Student: The target is the acyl carrier protein from Pseudomonas, with this sequence: MDKADISSRIKEIIANKVGVPEGDVSEKSRFIDDLGADSLDLVELMMAVEDEFETVITDDEAESIKTVGQAIDLIFTKAR

The starting design is a nanobody, numbered straight along its chain: EVKLVESGGGLVQPGGSLRLSCAASGSIGKPFLMGWYRQTPGKQRDLVADIILDGDTRYGDSVKGRFTISRDNTKNTVYLQMNSLKPEDTAVYYCYGMELGGTEYWGQGTQVTVSS

How does it sit on the target?

Tutor: Every structure and binding outcome here is computed, not measured. In CDR1, binder F32 lies against target E61, L74 and T77, with L33 beside target R80. In CDR2, binder D50 and D56 form salt bridges with R80, and D54 forms one with target K78. In CDR3, binder L100 rests on the target's helices, and G101 makes a backbone hydrogen bond to target D73.

Student: The first step swaps D to K at position 50, I to M at 52 and R to Y at 58. D50 pairs with target R80, I52 touches K78, and R58 lies against R80 despite their like charges. What happens?

Tutor: The variant is predicted to bind far worse, and no reliable pose emerges. Putting a positive charge where R80 had an acidic partner is a plausible cause, but the swaps cannot be judged separately.

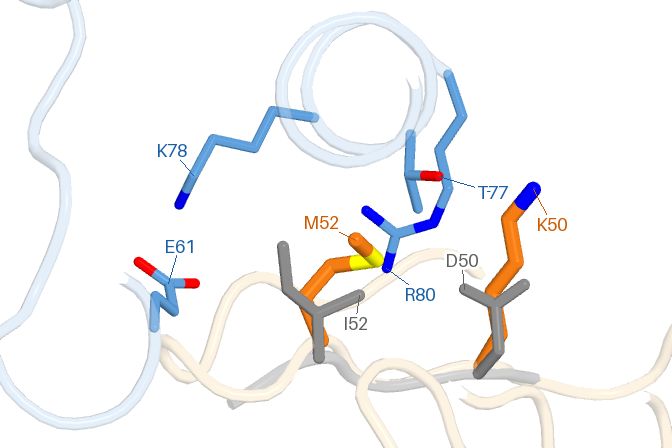
I to M at 52 and D to K at 50, overlaid on the earlier pose near target E61, T77, K78 and R80, with old side chains gray, new ones orange and target residues blue. Only one of the repeated predictions is pictured each time, with dashes for its possible hydrogen bonds; only those that persist from model to model count as bonds in the text.

Student: What about L to G at position 33, where the leucine leans on target R80?

Tutor: That is predicted to destabilize the complex greatly, leaving its arrangement uncertain. Glycine removes the side chain and loosens the backbone, which may cost both contact and loop support.

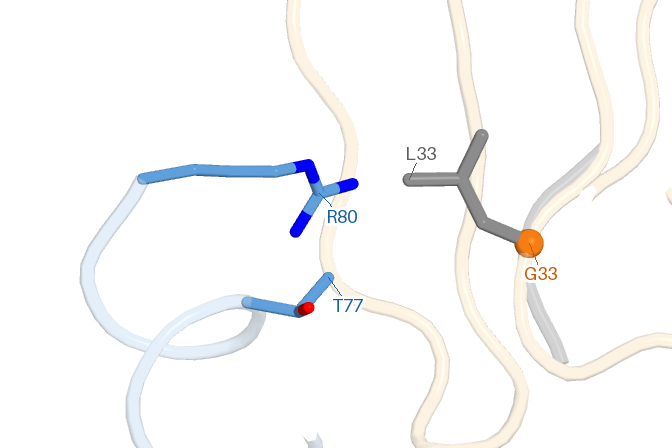
L to G at 33, overlaid on the earlier pose near target T77 and R80.

Student: And L to Q at position 33, at that same R80 contact?

Tutor: This one is expected to be a weaker binder. Glutamine only grazes target T77 and R80. It is close to leucine in size but polar, so it probably fills the space less well.

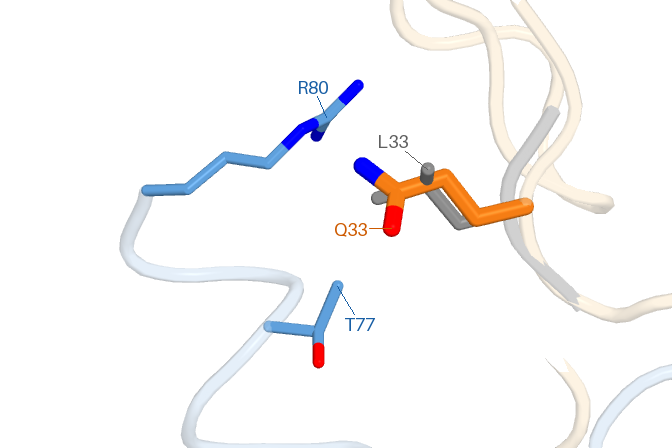
L to Q at 33, with target T77 and R80.

Student: Next is G to E at position 101 in CDR3, whose backbone bonds to target D73.

Tutor: Predicted binding is essentially unchanged. The glutamate keeps that bond and gains contact with target G69 and Q70, but it approaches the similarly charged E27. Binder D54 also loses its backbone hydrogen bond to target E61. Gains and costs may cancel, and the starting design stays the best design so far.

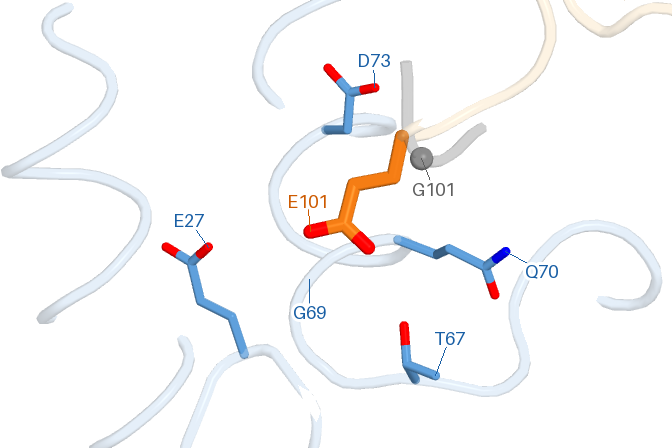
G to E at 101, with target E27, T67, G69, Q70 and D73.

Student: How about F to R at position 32? The ring lies on target E61, L74 and T77.

Tutor: Binding is predicted to be far worse, with no dependable pose. Arginine could in principle pair with E61, but the patch around L74 probably needs a flat, largely nonpolar surface against it.

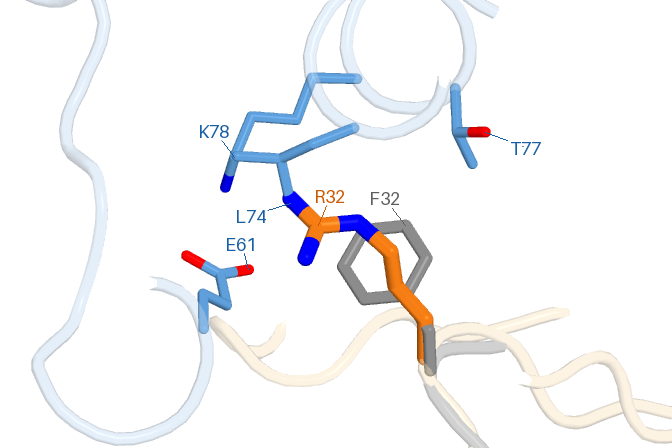
F to R at 32, overlaid on the earlier pose near target E61, L74, T77 and K78.

Student: In CDR2, binder L53 touches target E61. What does L to F at position 53 do?

Tutor: It is expected to give a much weaker binder, which the prediction cannot place with confidence. Both residues are hydrophobic, so the trouble may be fitting a wide, rigid ring against the target's helix.

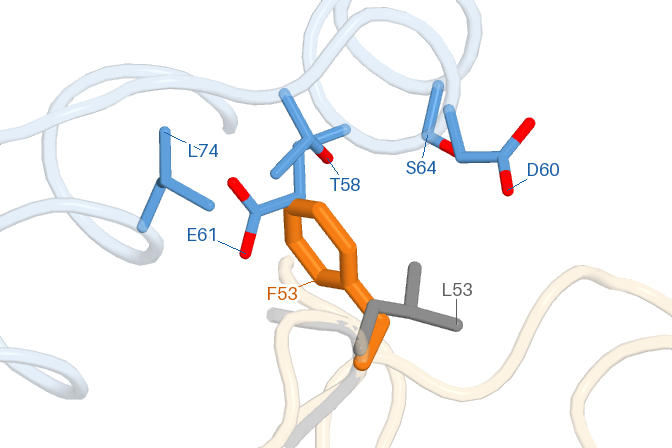
L to F at 53, overlaid on the earlier pose near target T58, D60, E61, S64 and L74.

Student: Then comes L to E at position 100. This CDR3 leucine rests on target S64, Q70, D73 and L74.

Tutor: The swap is predicted to destabilize the complex severely, and the pose becomes unreliable. A negative charge would sit next to acidic D73 and nonpolar L74, and likely suits neither.

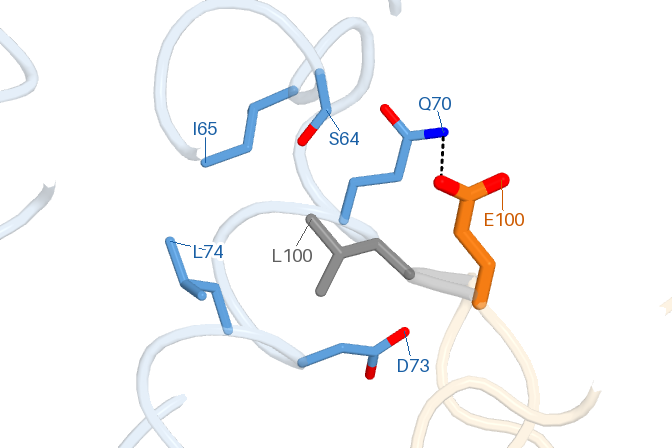
L to E at 100, with target S64, I65, Q70, D73 and L74.

Student: Back at the leucine beside target R80, what about L to Y at position 33?

Tutor: Tyrosine there is predicted to bind far worse, without a trustworthy pose. Taken with glycine and glutamine, this suggests the position needs a nonpolar side chain of moderate size, perhaps partly to support the nanobody's own loops.

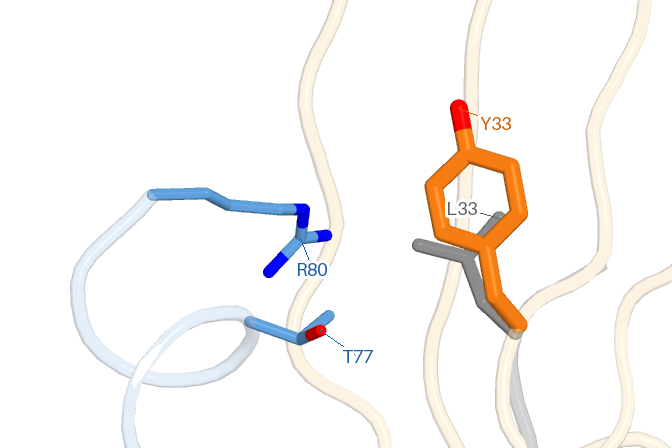
L to Y at 33, with target T77 and R80.

Student: And L to I at position 100, on the patch of target S64, Q70, D73 and L74?

Tutor: A weaker binder is expected. Isoleucine still touches S64, Q70 and L74 but loses D73. It branches closer to the backbone than leucine does, so shape appears to matter here as well as hydrophobicity.

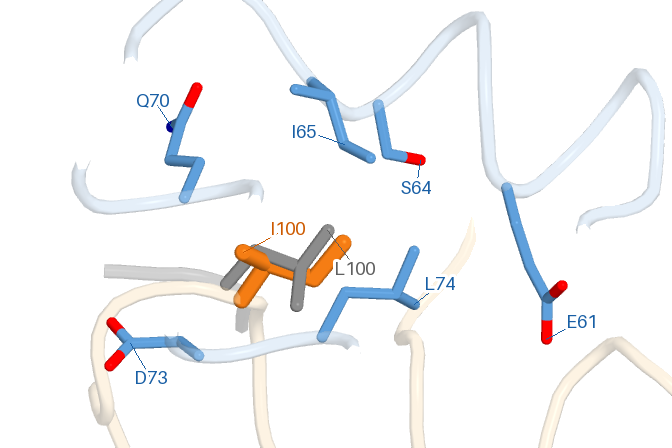
L to I at 100, with target E61, S64, I65, Q70, D73 and L74.

Student: What follows from F to K at position 32, replacing the ring over target E61, L74 and T77?

Tutor: The prediction is a large destabilization of the complex, with no settled pose. As with arginine, a flexible, charged chain seems unable to replace the ring, even with an acid nearby.

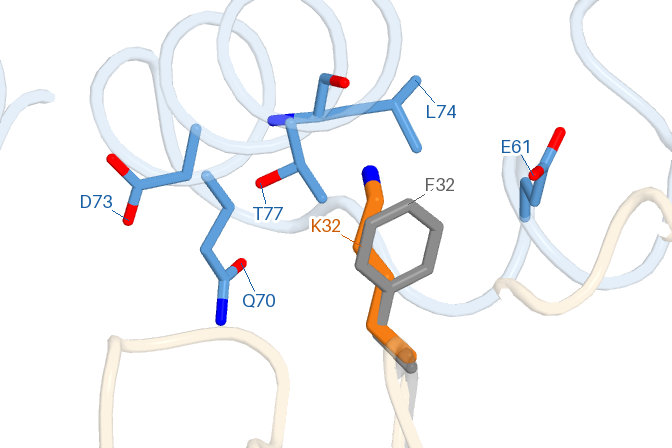
F to K at 32, overlaid on the earlier pose near target E61, Q70, D73, L74 and T77.

Student: Now D to N at position 50, I to L at 52 and D to P at 54 come together. D50 pairs with target R80, and I52 touches K78. D54 pairs with K78 and lies against E61, bonding to it through the backbone despite the like charge.

Tutor: The combination is predicted to bind much worse and has no convincing pose. It removes acidic partners of both R80 and K78, and proline may distort the loop, though no single swap can be blamed.

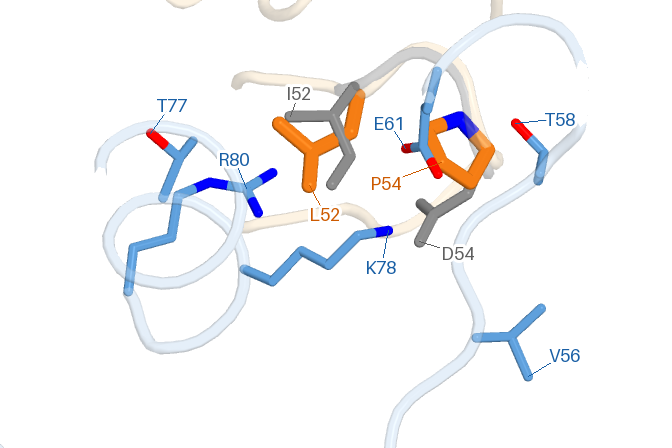
D to P at 54 and I to L at 52, overlaid on the earlier pose near target V56, T58, E61, T77, K78 and R80.

Student: What about D to F at position 54 alone, at those contacts with target K78 and E61?

Tutor: Expect a far weaker binder, whose placement is uncertain. Phenylalanine removes the like charge near E61, but it cannot form a salt bridge with K78 and adds bulk among charged residues. Either cost could outweigh that relief.

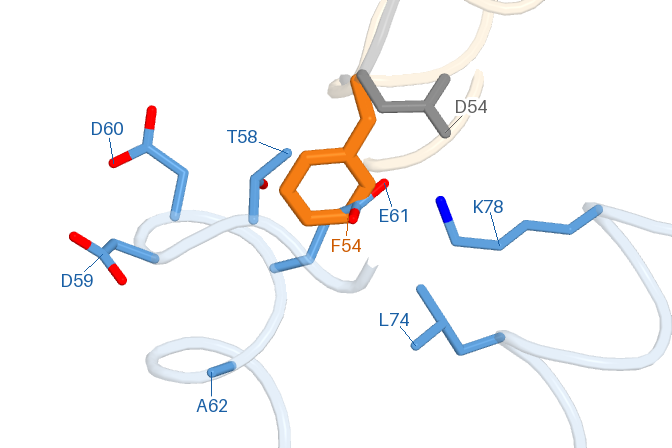
D to F at 54, overlaid on the earlier pose near target T58, D59, D60, E61, A62, L74 and K78.

Student: How does F to Y at position 32 fare, on that surface of target E61, L74 and T77?

Tutor: It is predicted to bind better, and becomes the best design so far. Tyrosine keeps the ring's contacts and adds a hydrogen bond to E61. Elsewhere, binder I52 gains contact with target R80, while D54 loses its backbone bond to E61. The likely advantage over arginine and lysine is that tyrosine engages the acid while still covering L74.

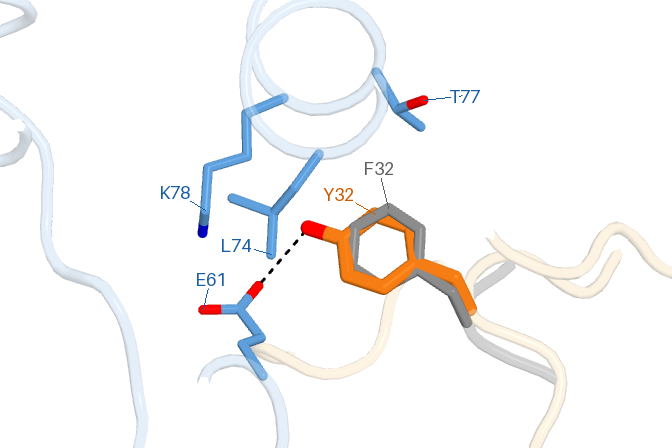
F to Y at 32, with target E61, L74, T77 and K78.

Student: Keeping Y32, the next step swaps I to D at position 28, P to I at 31 and G to E at 101. The CDR1 residues I28 and P31 have no lasting target contact, and G101 has its backbone bond to D73.

Tutor: Together they are predicted to stabilize the complex, and all are carried forward. D28 and I31 make no consistent contact either. E101 keeps the D73 bond, touches target G69 and Q70, and sits near the like charge of E27, while binder L100 loses target S64. E101 alone made little difference on the starting design, so the CDR1 swaps might help by reshaping their loop, but the credit cannot be assigned.

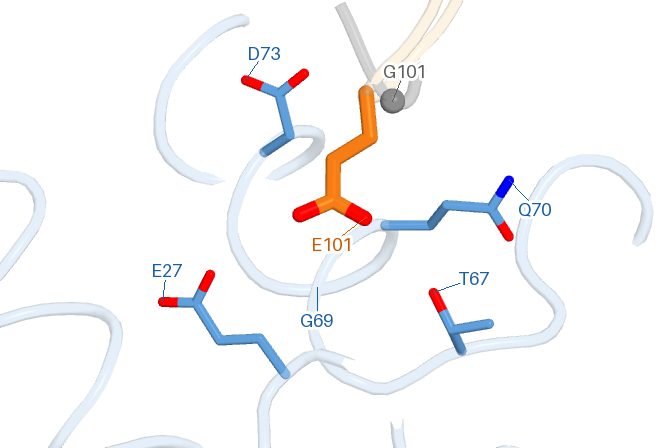
G to E at 101, with target E27, T67, G69, Q70 and D73.

Student: On that design, consider L to F at position 33, L to M at 100 and E to K at 101. L33 now only brushes target T77 and R80, L100 rests on Q70, D73 and L74, and E101 meets G69, Q70 and D73, near E27.

Tutor: This variant is predicted to bind far worse than the best design so far, and its pose is unresolved. Lysine might seem a good match for E27, but any benefit is hidden by the accompanying swaps. Both replace leucines that were sensitive in earlier steps, so either could be responsible.

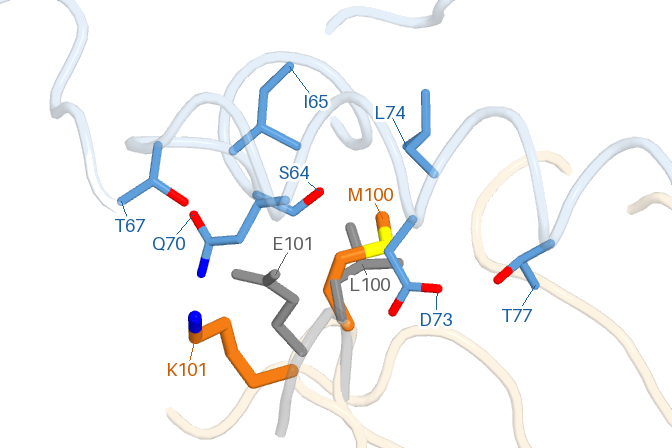
E to K at 101 and L to M at 100, overlaid on the earlier pose near target S64, I65, T67, Q70, D73, L74 and T77.

Student: What about T to D at position 103, a CDR3 residue with no regular target contact?

Tutor: The result is expected to be a stronger binder, so D103 joins the best design so far. The aspartate also stays clear of the target, and the contacts do not explain the gain.

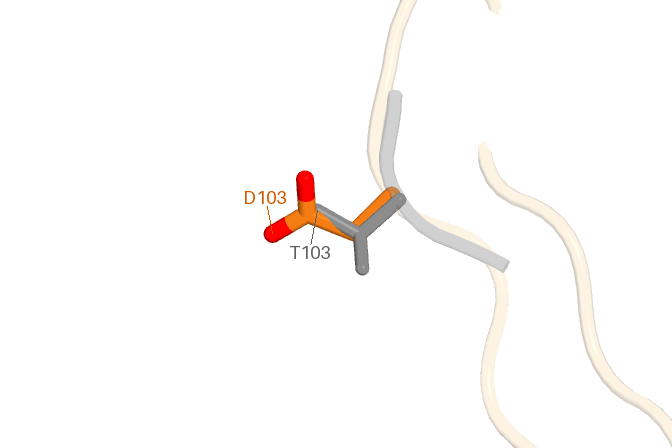
T to D at 103, with no target residue close enough to draw.

Student: And L to K at position 53? That leucine now lies against target D60 and E61.

Tutor: Lysine is predicted to destabilize the complex, so leucine stays. K53 makes a hydrogen bond to target S64 but pairs with neither acid. Binder K30 also loses its contact and salt bridge with D60, perhaps because the two lysines repel. Given the phenylalanine result too, a compact, uncharged side chain seems to fit best.

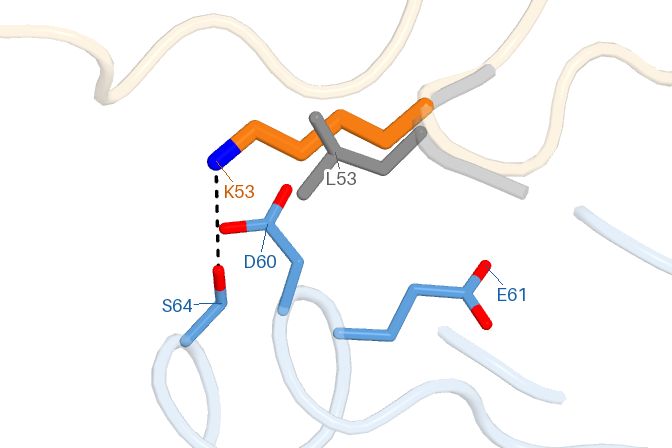
L to K at 53, with target D60, E61 and S64.

Student: Which design comes out best overall?

Tutor: The one carrying D28, I31, Y32, E101 and D103. It is predicted to bind far better than the start, with a confidently modelled interface. Its sequence is: EVKLVESGGGLVQPGGSLRLSCAASGSDGKIYLMGWYRQTPGKQRDLVADIILDGDTRYGDSVKGRFTISRDNTKNTVYLQMNSLKPEDTAVYYCYGMELEGDEYWGQGTQVTVSS

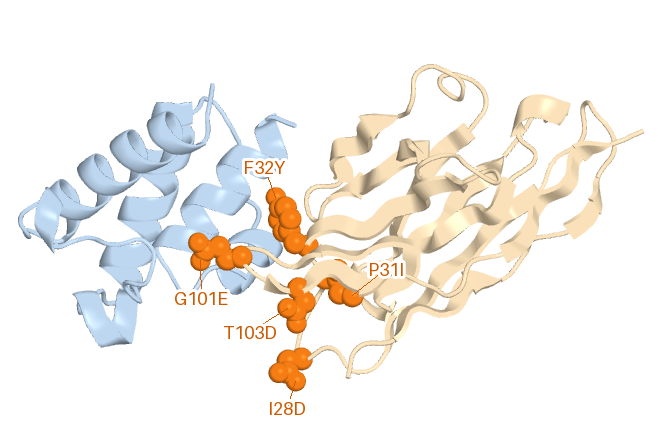
The whole final complex, with the target pale blue, the binder pale orange and side chains that differ from the start as orange spheres.

Student: So what does this target want from a binder?

Tutor: The predictions favor close-fitting, largely nonpolar side chains over target L74, with charge pairs around them. Binder position 32 wants an aromatic ring, preferably tyrosine, which also bonds to target E61. Leucine does best among the residues tried at binder positions 100, 53 and 33, even though L33 ends up with little target contact.

The favored design presents binder D50 and D56 to target R80, D54 to target K78, and K30 to target D60, with I52 against K78 and R80. Of these, only D54 is tested alone. Position 101 keeps its backbone bond to target D73 with either glycine or glutamate. D103 helps predicted binding without touching the target, and D28 and I31 may contribute.

The predictions argue against positive charges at 32 or 53, an acid at 100, bulky rings at 33, 53 or 54, and glycine or glutamine at 33. An opposite charge nearby on the target does not seem enough to justify giving up a side chain that fits.